Client: The target is 5-hydroxyisourate hydrolase from Candidatus Kentron sp. LFY.

Target sequence: MMNISVHILDMADGRGATEVPIRLEREISPGQSIVVFVGITLPDGRRMDLLPKKAPMGIYRMIIDSGAYFARRDIVARFPRILITFRADQDVNYHLPVYIGPHAFQTYRGS

Starting nanobody, numbered sequentially along the chain: QVQLQESGGGLVQAGGSLRLSCTASGRTSSIEAMGWFRQAPGKEREFVATVFFIGDYTDYADSVKGRFTISRDNAKNTVYLQMNSLKPEDTAVYYCAAGRKGGSPYEDSFDYWGQGTQVTVSS

Backbone model:
């Protein structure tokens, strides 16, 4: 069954970025999306099973509130929000690893 | 266990305002979001507004956007629904809800529910 997971890591120490607000949206038409998931990362920086059981294939966008995470640490992040759009078109789990820092971020194909 | 207590409902004329409150008690440290839902007679319960405790995310049903505002006390145990420009169609029992896990803004993502408070908007 297709699903989506995320693992957010803090670049400074390589540890999970805890309690990072995330929002997952699915594009239903150009300029229109629906909210599929809203929540926070767990203490290890992970959140699993972001999709309901019958979620359609399509274009998804992960919105990561990196600014809120760094603000709790008295750091003004250059990237207050990170938006990652990706295609989910196969019956697999799409894992999205994201490293965040105040002045950089990185993601790549995790699966 | 989390207990939710709503207050602030009542009778108001169309065009008026009401402010609903919901206070959470018990094991509240695991709550990630709180929200408001409503049920009119003969209709299914519908989403009104949700606020998430970390970050700046709020969400509203299209029917109330621009008229209703959800907010949260800094103490993290109380949420408010400011309802302005009320219409007869807003007449319903309003329920507070709280969720421990993230999810969509729909009611199946919420674990705890209040008993509801009646809002009646007369024409």

Consultant: All structures and binding outcomes here are computed predictions, not measurements.

Client: Round one makes the binder edits E32V in CDR1, D59E in CDR2 and G102T in CDR3. The starting design has no reliable pose to read contacts from. Are they predicted to be deleterious to binding?

Consultant: Yes, deleterious. The variant has no reliable pose either, so contacts cannot explain it. The starting design remains the running best.

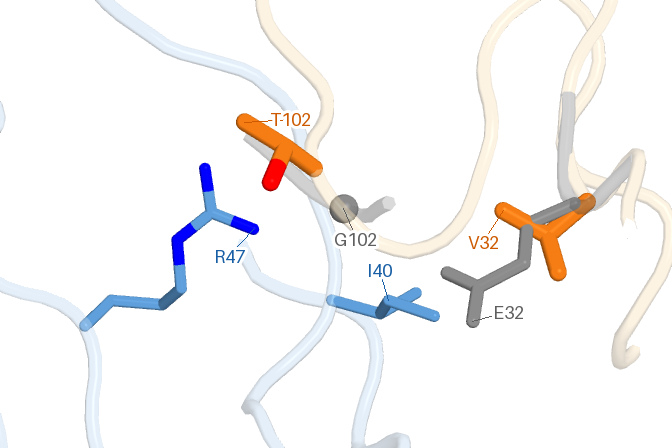
G102T and E32V with target Ile40 and Arg47; in close-ups, old side chains are gray, new ones orange and target residues blue. The close-ups each come from a single predicted structure, whose polar contacts are dashed; the text follows the consensus of the predictions, so the two can differ.

Client: Does G55V, at a CDR2 glycine with no assignable contacts, render the binder less effective in the predictions?

Consultant: No, more effective, and the edit is kept. A credible pose appears, with Val55 against target Pro21, Val38 and Gly39. A small hydrophobic side chain probably covers surface that glycine leaves bare.

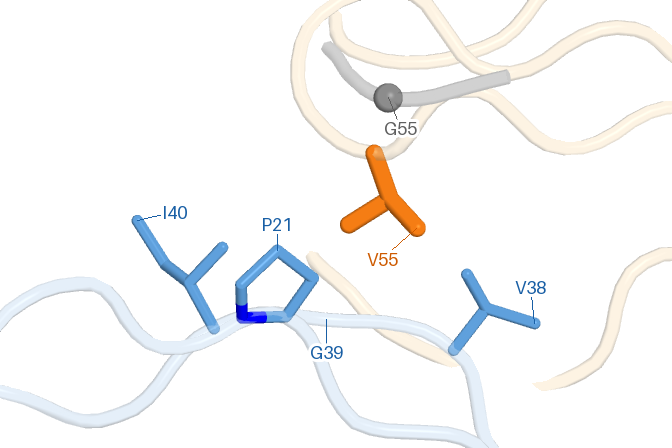
G55V with target Pro21, Val38, Gly39 and Ile40.

Client: Binder Ser104 in CDR3 shares a backbone hydrogen bond with target Val36. Is the S104I variant expected to bind more tightly than the running best?

Consultant: No, less tightly, so serine stays. The pose becomes uncertain; isoleucine may be too bulky for the loop as it sits here.

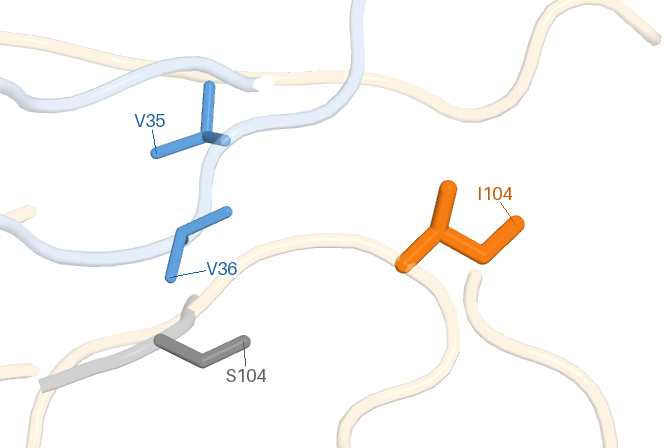
S104I with target Val35 and Val36.

Client: Take Y57F, G103I and S104E. Binder Tyr57 rests on target Arg23, Val35 and Val38, while binder Gly103 and Ser104 pair their backbones with target Val38 and Val36, respectively. What is the expected outcome?

Consultant: Likely much impaired, and none is kept. No dependable pose remains. Larger side chains may disrupt the backbone pairing, but no single edit can be blamed.

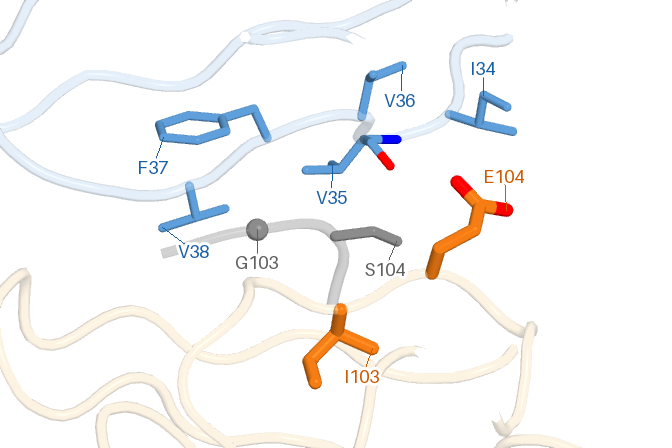
S104E and G103I with target Ile34 through Val38.

Client: Binder Val55 contacts target Pro21, Val38 and Gly39. Identify the predicted impact of V55F on binding strength.

Consultant: Predicted strength decreases, so valine stays. The binder loses its defined placement. With glycine and phenylalanine both behind valine, this spot seems to suit an intermediate size.

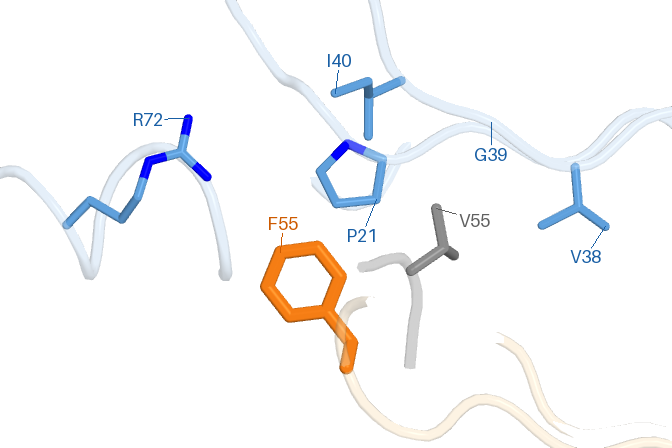
V55F with target Pro21, Val38, Gly39 and Ile40.

Client: Binder Phe52 lies against target Val38, Tyr57 against target Arg23, Val35 and Val38, and Pro105 against target Val35. Are F52N, Y57F and P105Y together predicted to be deleterious?

Consultant: No, advantageous, and all three carry forward. Asn52 hydrogen-bonds to the target's Val38 backbone, Phe57 covers target Val35 and Val38, and Tyr105 meets target Ile34. Binder Glu32 gains a salt bridge to target Arg47, and binder Tyr106 a hydrogen bond to target Arg26 and contact with target Pro52. These gains seem to outweigh binder Gly103's lost backbone bond, though the credit belongs to the set.

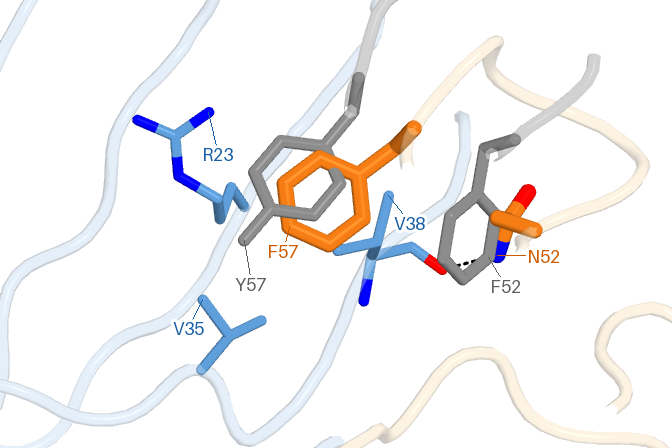
Y57F and F52N with target Arg23, Val35 and Val38.

Client: Binder Tyr105 leans on target Ile34. Does Y105R make the modelled binder less effective?

Consultant: No, about equally effective, and tyrosine stays. Arginine also lies on target Ile34, its aliphatic stem perhaps standing in for the ring.

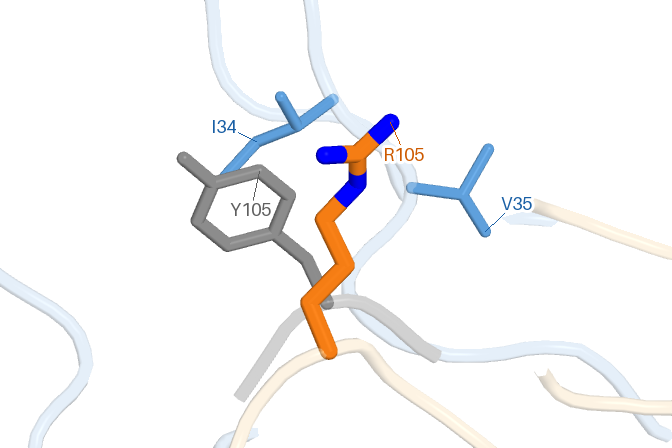
Y105R with target Ile34 and Val35.

Client: Binder Ser104 now only grazes target Val35 and Val36. Is the S104V variant predicted to bind more tightly?

Consultant: Yes, far more tightly, and it becomes the running best. Val104 nestles against target Val35, Val36 and Phe37 and restores the backbone bond to Val36. Binder Asn52's hydrogen bond goes, as do contacts from binder Tyr106 to target Ile34 and binder Asp108 to target Lys53. Valine favors extended backbones, which probably suits this hydrophobic strand. Isoleucine does too, but it is larger and appeared in a different background.

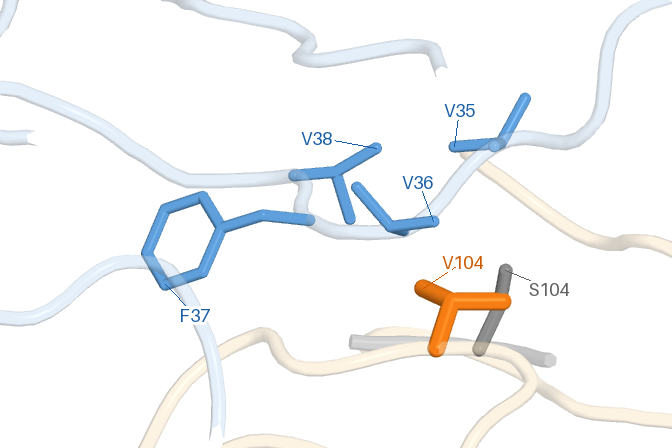
S104V with target Val35 through Val38.

Client: Binder Lys101 in CDR3 brushes target Phe37, Arg47, Met48 and Asp49. Report the expected outcome of K101S.

Consultant: Likely much impaired, so lysine stays. Serine only skims target Phe37 and Arg47. Binder Tyr106 leaves target Pro56, although binder Asp108 gains a bond to the target's Lys53 backbone. Lost charge attraction to target Asp49 might contribute, but such faint contacts explain little.

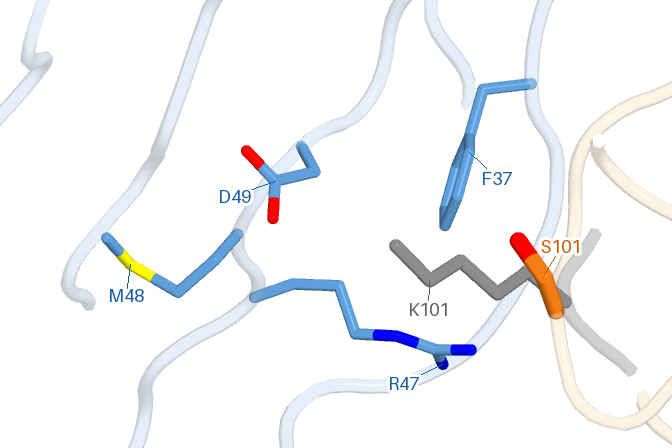
K101S with target Phe37, Arg47, Met48 and Asp49.

Client: Binder Phe57 covers target Val35 and Val38. What does F57W do to computed binding strength?

Consultant: It decreases sharply, and the edit is dropped. Tryptophan covers the same valines, but despite some new contacts elsewhere, binder Val104 loses its backbone bond and binder Tyr106 releases target Arg26 and Val36. The larger ring may push CDR3 out of position.

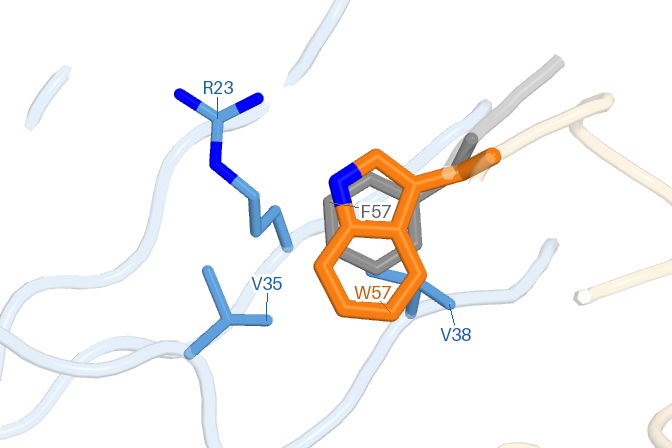
F57W with target Arg23, Val35 and Val38.

Client: Binder Gly102 pairs its backbone with target Val38. Is G102N deleterious in the predictions?

Consultant: Yes, strongly, so glycine stays. Asparagine loses that bond and hardly reaches target Phe37 and Val38, while binder Val104 and Tyr106 each lose some packing. There may be little room for a side chain here.

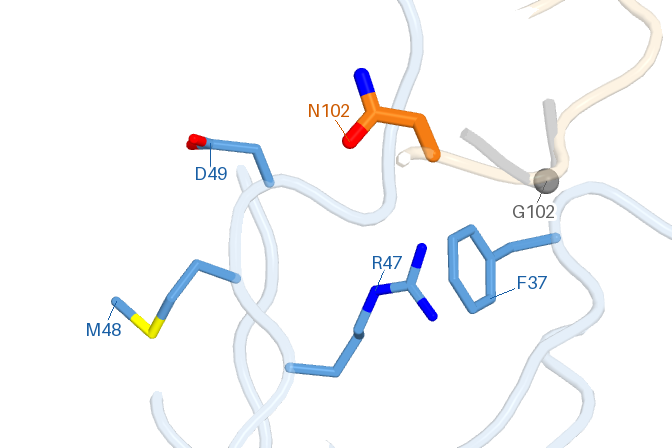
G102N with target Phe37, Arg47, Met48 and Asp49.

Client: Binder Asn52 sits on target Val38, Lys101 lightly touches target Phe37 and Arg47 through Asp49, and Gly103 grazes target Val36 and Phe37. Are N52F, K101S and G103T expected to render the binder less effective?

Consultant: Yes, far less effective, and all are discarded. There is no trustworthy pose to interpret. K101S already hurts alone in this background, so the others' effects are unclear.

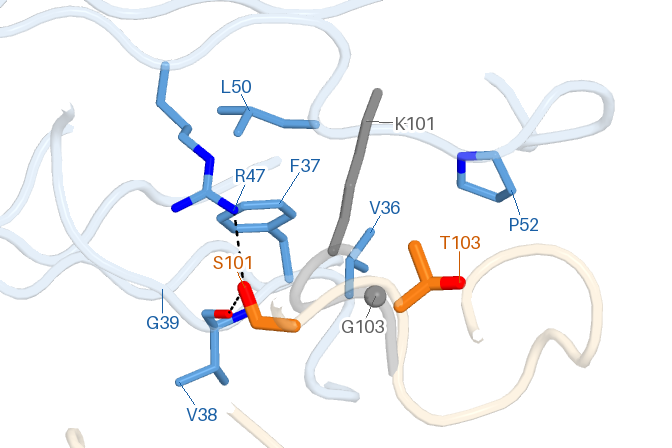
G103T and K101S with target Val36 through Gly39 and Arg47.

Client: G102T alone replaces the binder glycine bonded to target Val38. Does this variant bind more tightly in the predictions?

Consultant: No, far less tightly, so glycine remains. Threonine keeps the backbone bond and adds another hydrogen bond to target Val38. However, binder Val104 loses its bond to target Val36 and its packing against target Phe37, and binder Tyr106 leaves Val36. The local gain apparently costs the neighbors their fit.

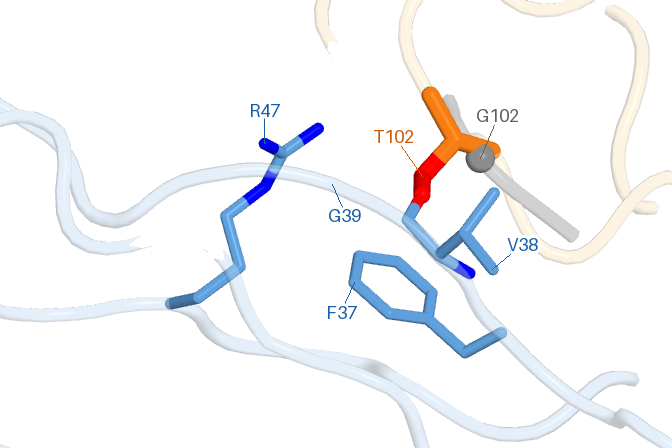
G102T with target Phe37, Val38, Gly39 and Arg47.

Client: Consider K101S, S109Q and F110Y in CDR3. Lys101 skims target Phe37 and Arg47 through Asp49, Ser109 just reaches target Pro52, and Phe110 has no lasting contact. What outcome is expected?

Consultant: Likely improved, and all three join the running best. Ser101 hydrogen-bonds to target Arg47. Gln109 bonds to the target's Val36 backbone and rests on target Pro52, while Tyr110 still makes no lasting contact. Binder Tyr105 gains a backbone bond to target Val35, and binder Val104 and Tyr106 add packing. Since K101S alone hurts, its companions probably compensate, perhaps through glutamine's longer reach, though neither is isolated.

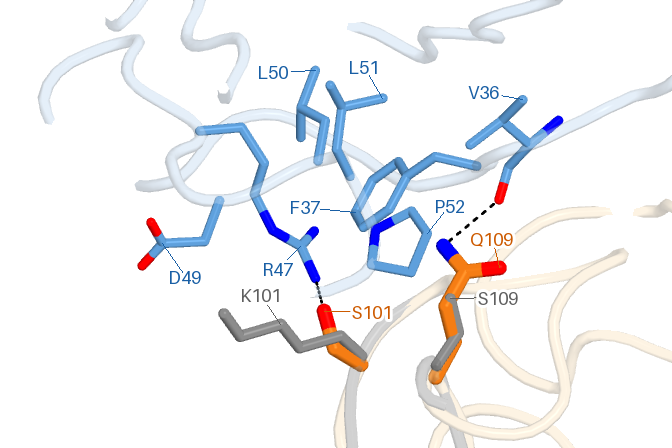
S109Q and K101S with target Val36, Phe37, Arg47 and Pro52.

Client: Binder Phe57 still lies over target Val35 and Val38. Identify the predicted impact of F57Y.

Consultant: Modelled binding strength decreases, so phenylalanine stays. Tyrosine touches the same valines, but binder Val104 and Tyr105 lose their backbone bonds. As with tryptophan, extra bulk seems to disturb CDR3.

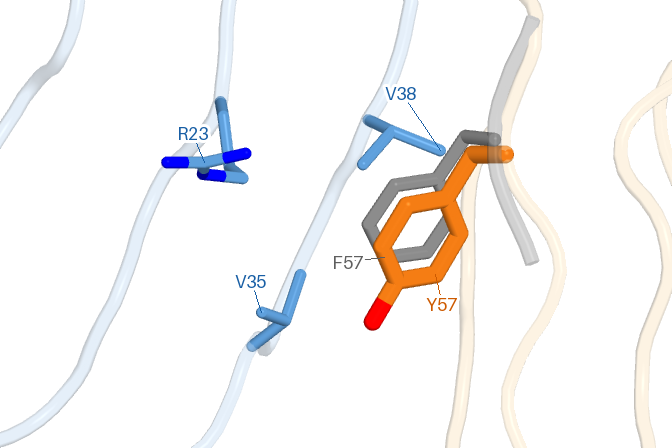
F57Y with target Arg23, Val35 and Val38.

Client: Binder Ser101 bonds to target Arg47, and Tyr105 engages target Ile34 and the Val35 backbone. Binder Tyr106 bonds to target Arg26 and contacts target Ile34, Val36, Pro52 and Pro56. Are S101R, Y105F and Y106S predicted to be deleterious?

Consultant: Yes, severely, and none is retained. All three hydrogen bonds disappear. Arg101 only brushes target Arg47 and Asp49, Phe105 lies on target Ile34 and Val36, and Ser106 keeps only target Pro52. Losing the broad Tyr106 ring is a plausible cause, but the edits are not separated.

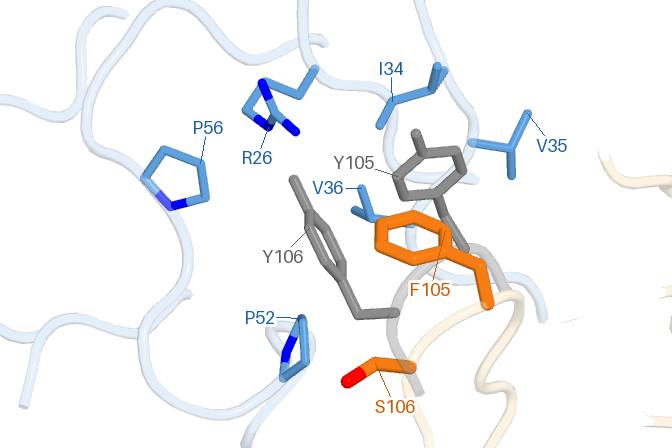
Y106S and Y105F with target Arg26, Ile34, Val36, Pro52 and Pro56.

Client: Binder Asn52 touches target Val38. Binder Asp108 and Gln109 both rest on target Pro52 and bond to the target backbone at Lys53 and Val36, respectively. Do N52S, D108E and Q109S make the modelled binder less effective?

Consultant: Yes, far less, so the running best stands. Neither serine holds a steady contact, and Glu108 scarcely meets target Pro52. Side-chain length probably matters for these polar contacts, though each edit's share is unknown.

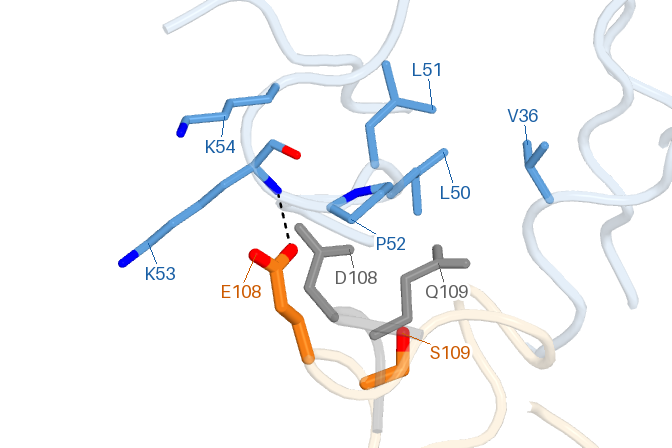
D108E and Q109S with target Val36, Pro52 and Lys53.

Client: Binder Gly102 still pairs with target Val38. Is the G102K variant expected to bind more tightly?

Consultant: No, far less tightly, and it is not kept. Lysine lies on target Phe37 and bonds to the target backbone at Asp49 and Leu51, but the backbone pairing of binder positions 102 and 104 is lost. Again, a side chain here seems to unsettle the loop.

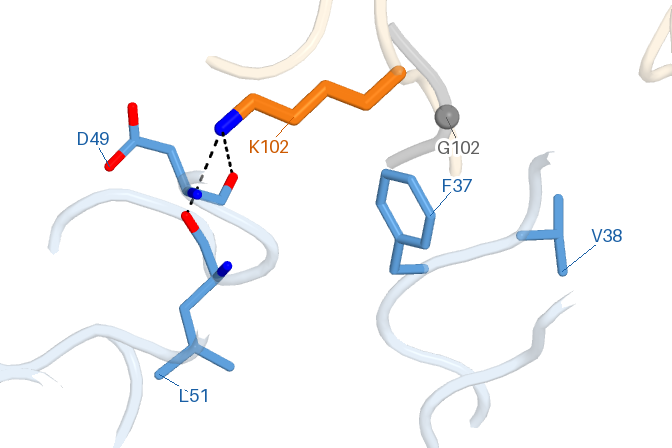
G102K with target Phe37, Val38, Asp49 and Leu51.

Client: Which design is best overall?

Consultant: The one carrying F52N, G55V, Y57F, K101S, S104V, P105Y, S109Q and F110Y. It is predicted to bind far better than the starting design, with a confidently modelled interface.

Final sequence: QVQLQESGGGLVQAGGSLRLSCTASGRTSSIEAMGWFRQAPGKEREFVATVNFIVDFTDYADSVKGRFTISRDNAKNTVYLQMNSLKPEDTAVYYCAAGRSGGVYYEDQYDYWGQGTQVTVSS

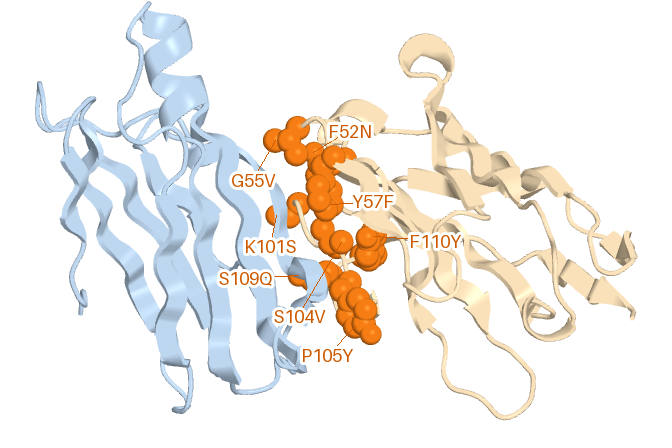
The whole final complex, with the target pale blue, the binder pale orange and side chains that differ from the start as orange spheres.

Client: What does this target want from a binder?

Consultant: The predictions favor a CDR3 that follows the target strand from Ile34 to Val38, with binder Gly102, Val104 and Tyr105 pairing with its backbone. They favor glycine at 102 and a compact, hydrophobic valine at 104, while 105 accepted tyrosine or arginine when compared. Binder Tyr106 offers a ring spanning that strand and target Pro52 and Pro56, plus a hydrogen bond to target Arg26.

In CDR2, the favored design covers target Val35 and Val38 through Ile40 with Asn52 and the hydrophobic Ile54, Val55 and Phe57. Polar groups complete the interface: binder Glu32 and Ser101 engage target Arg47, while binder Asp108 and Gln109 reach the target backbone. Ser101 is favored only alongside the edits at 109 and 110.

The predictions argue against side chains at binder position 102, phenylalanine at 55, anything larger than phenylalanine at 57 and, less certainly, shortening 106 or 109. Above all, they disfavor new contacts bought at the cost of the backbone pairing around binder Val104.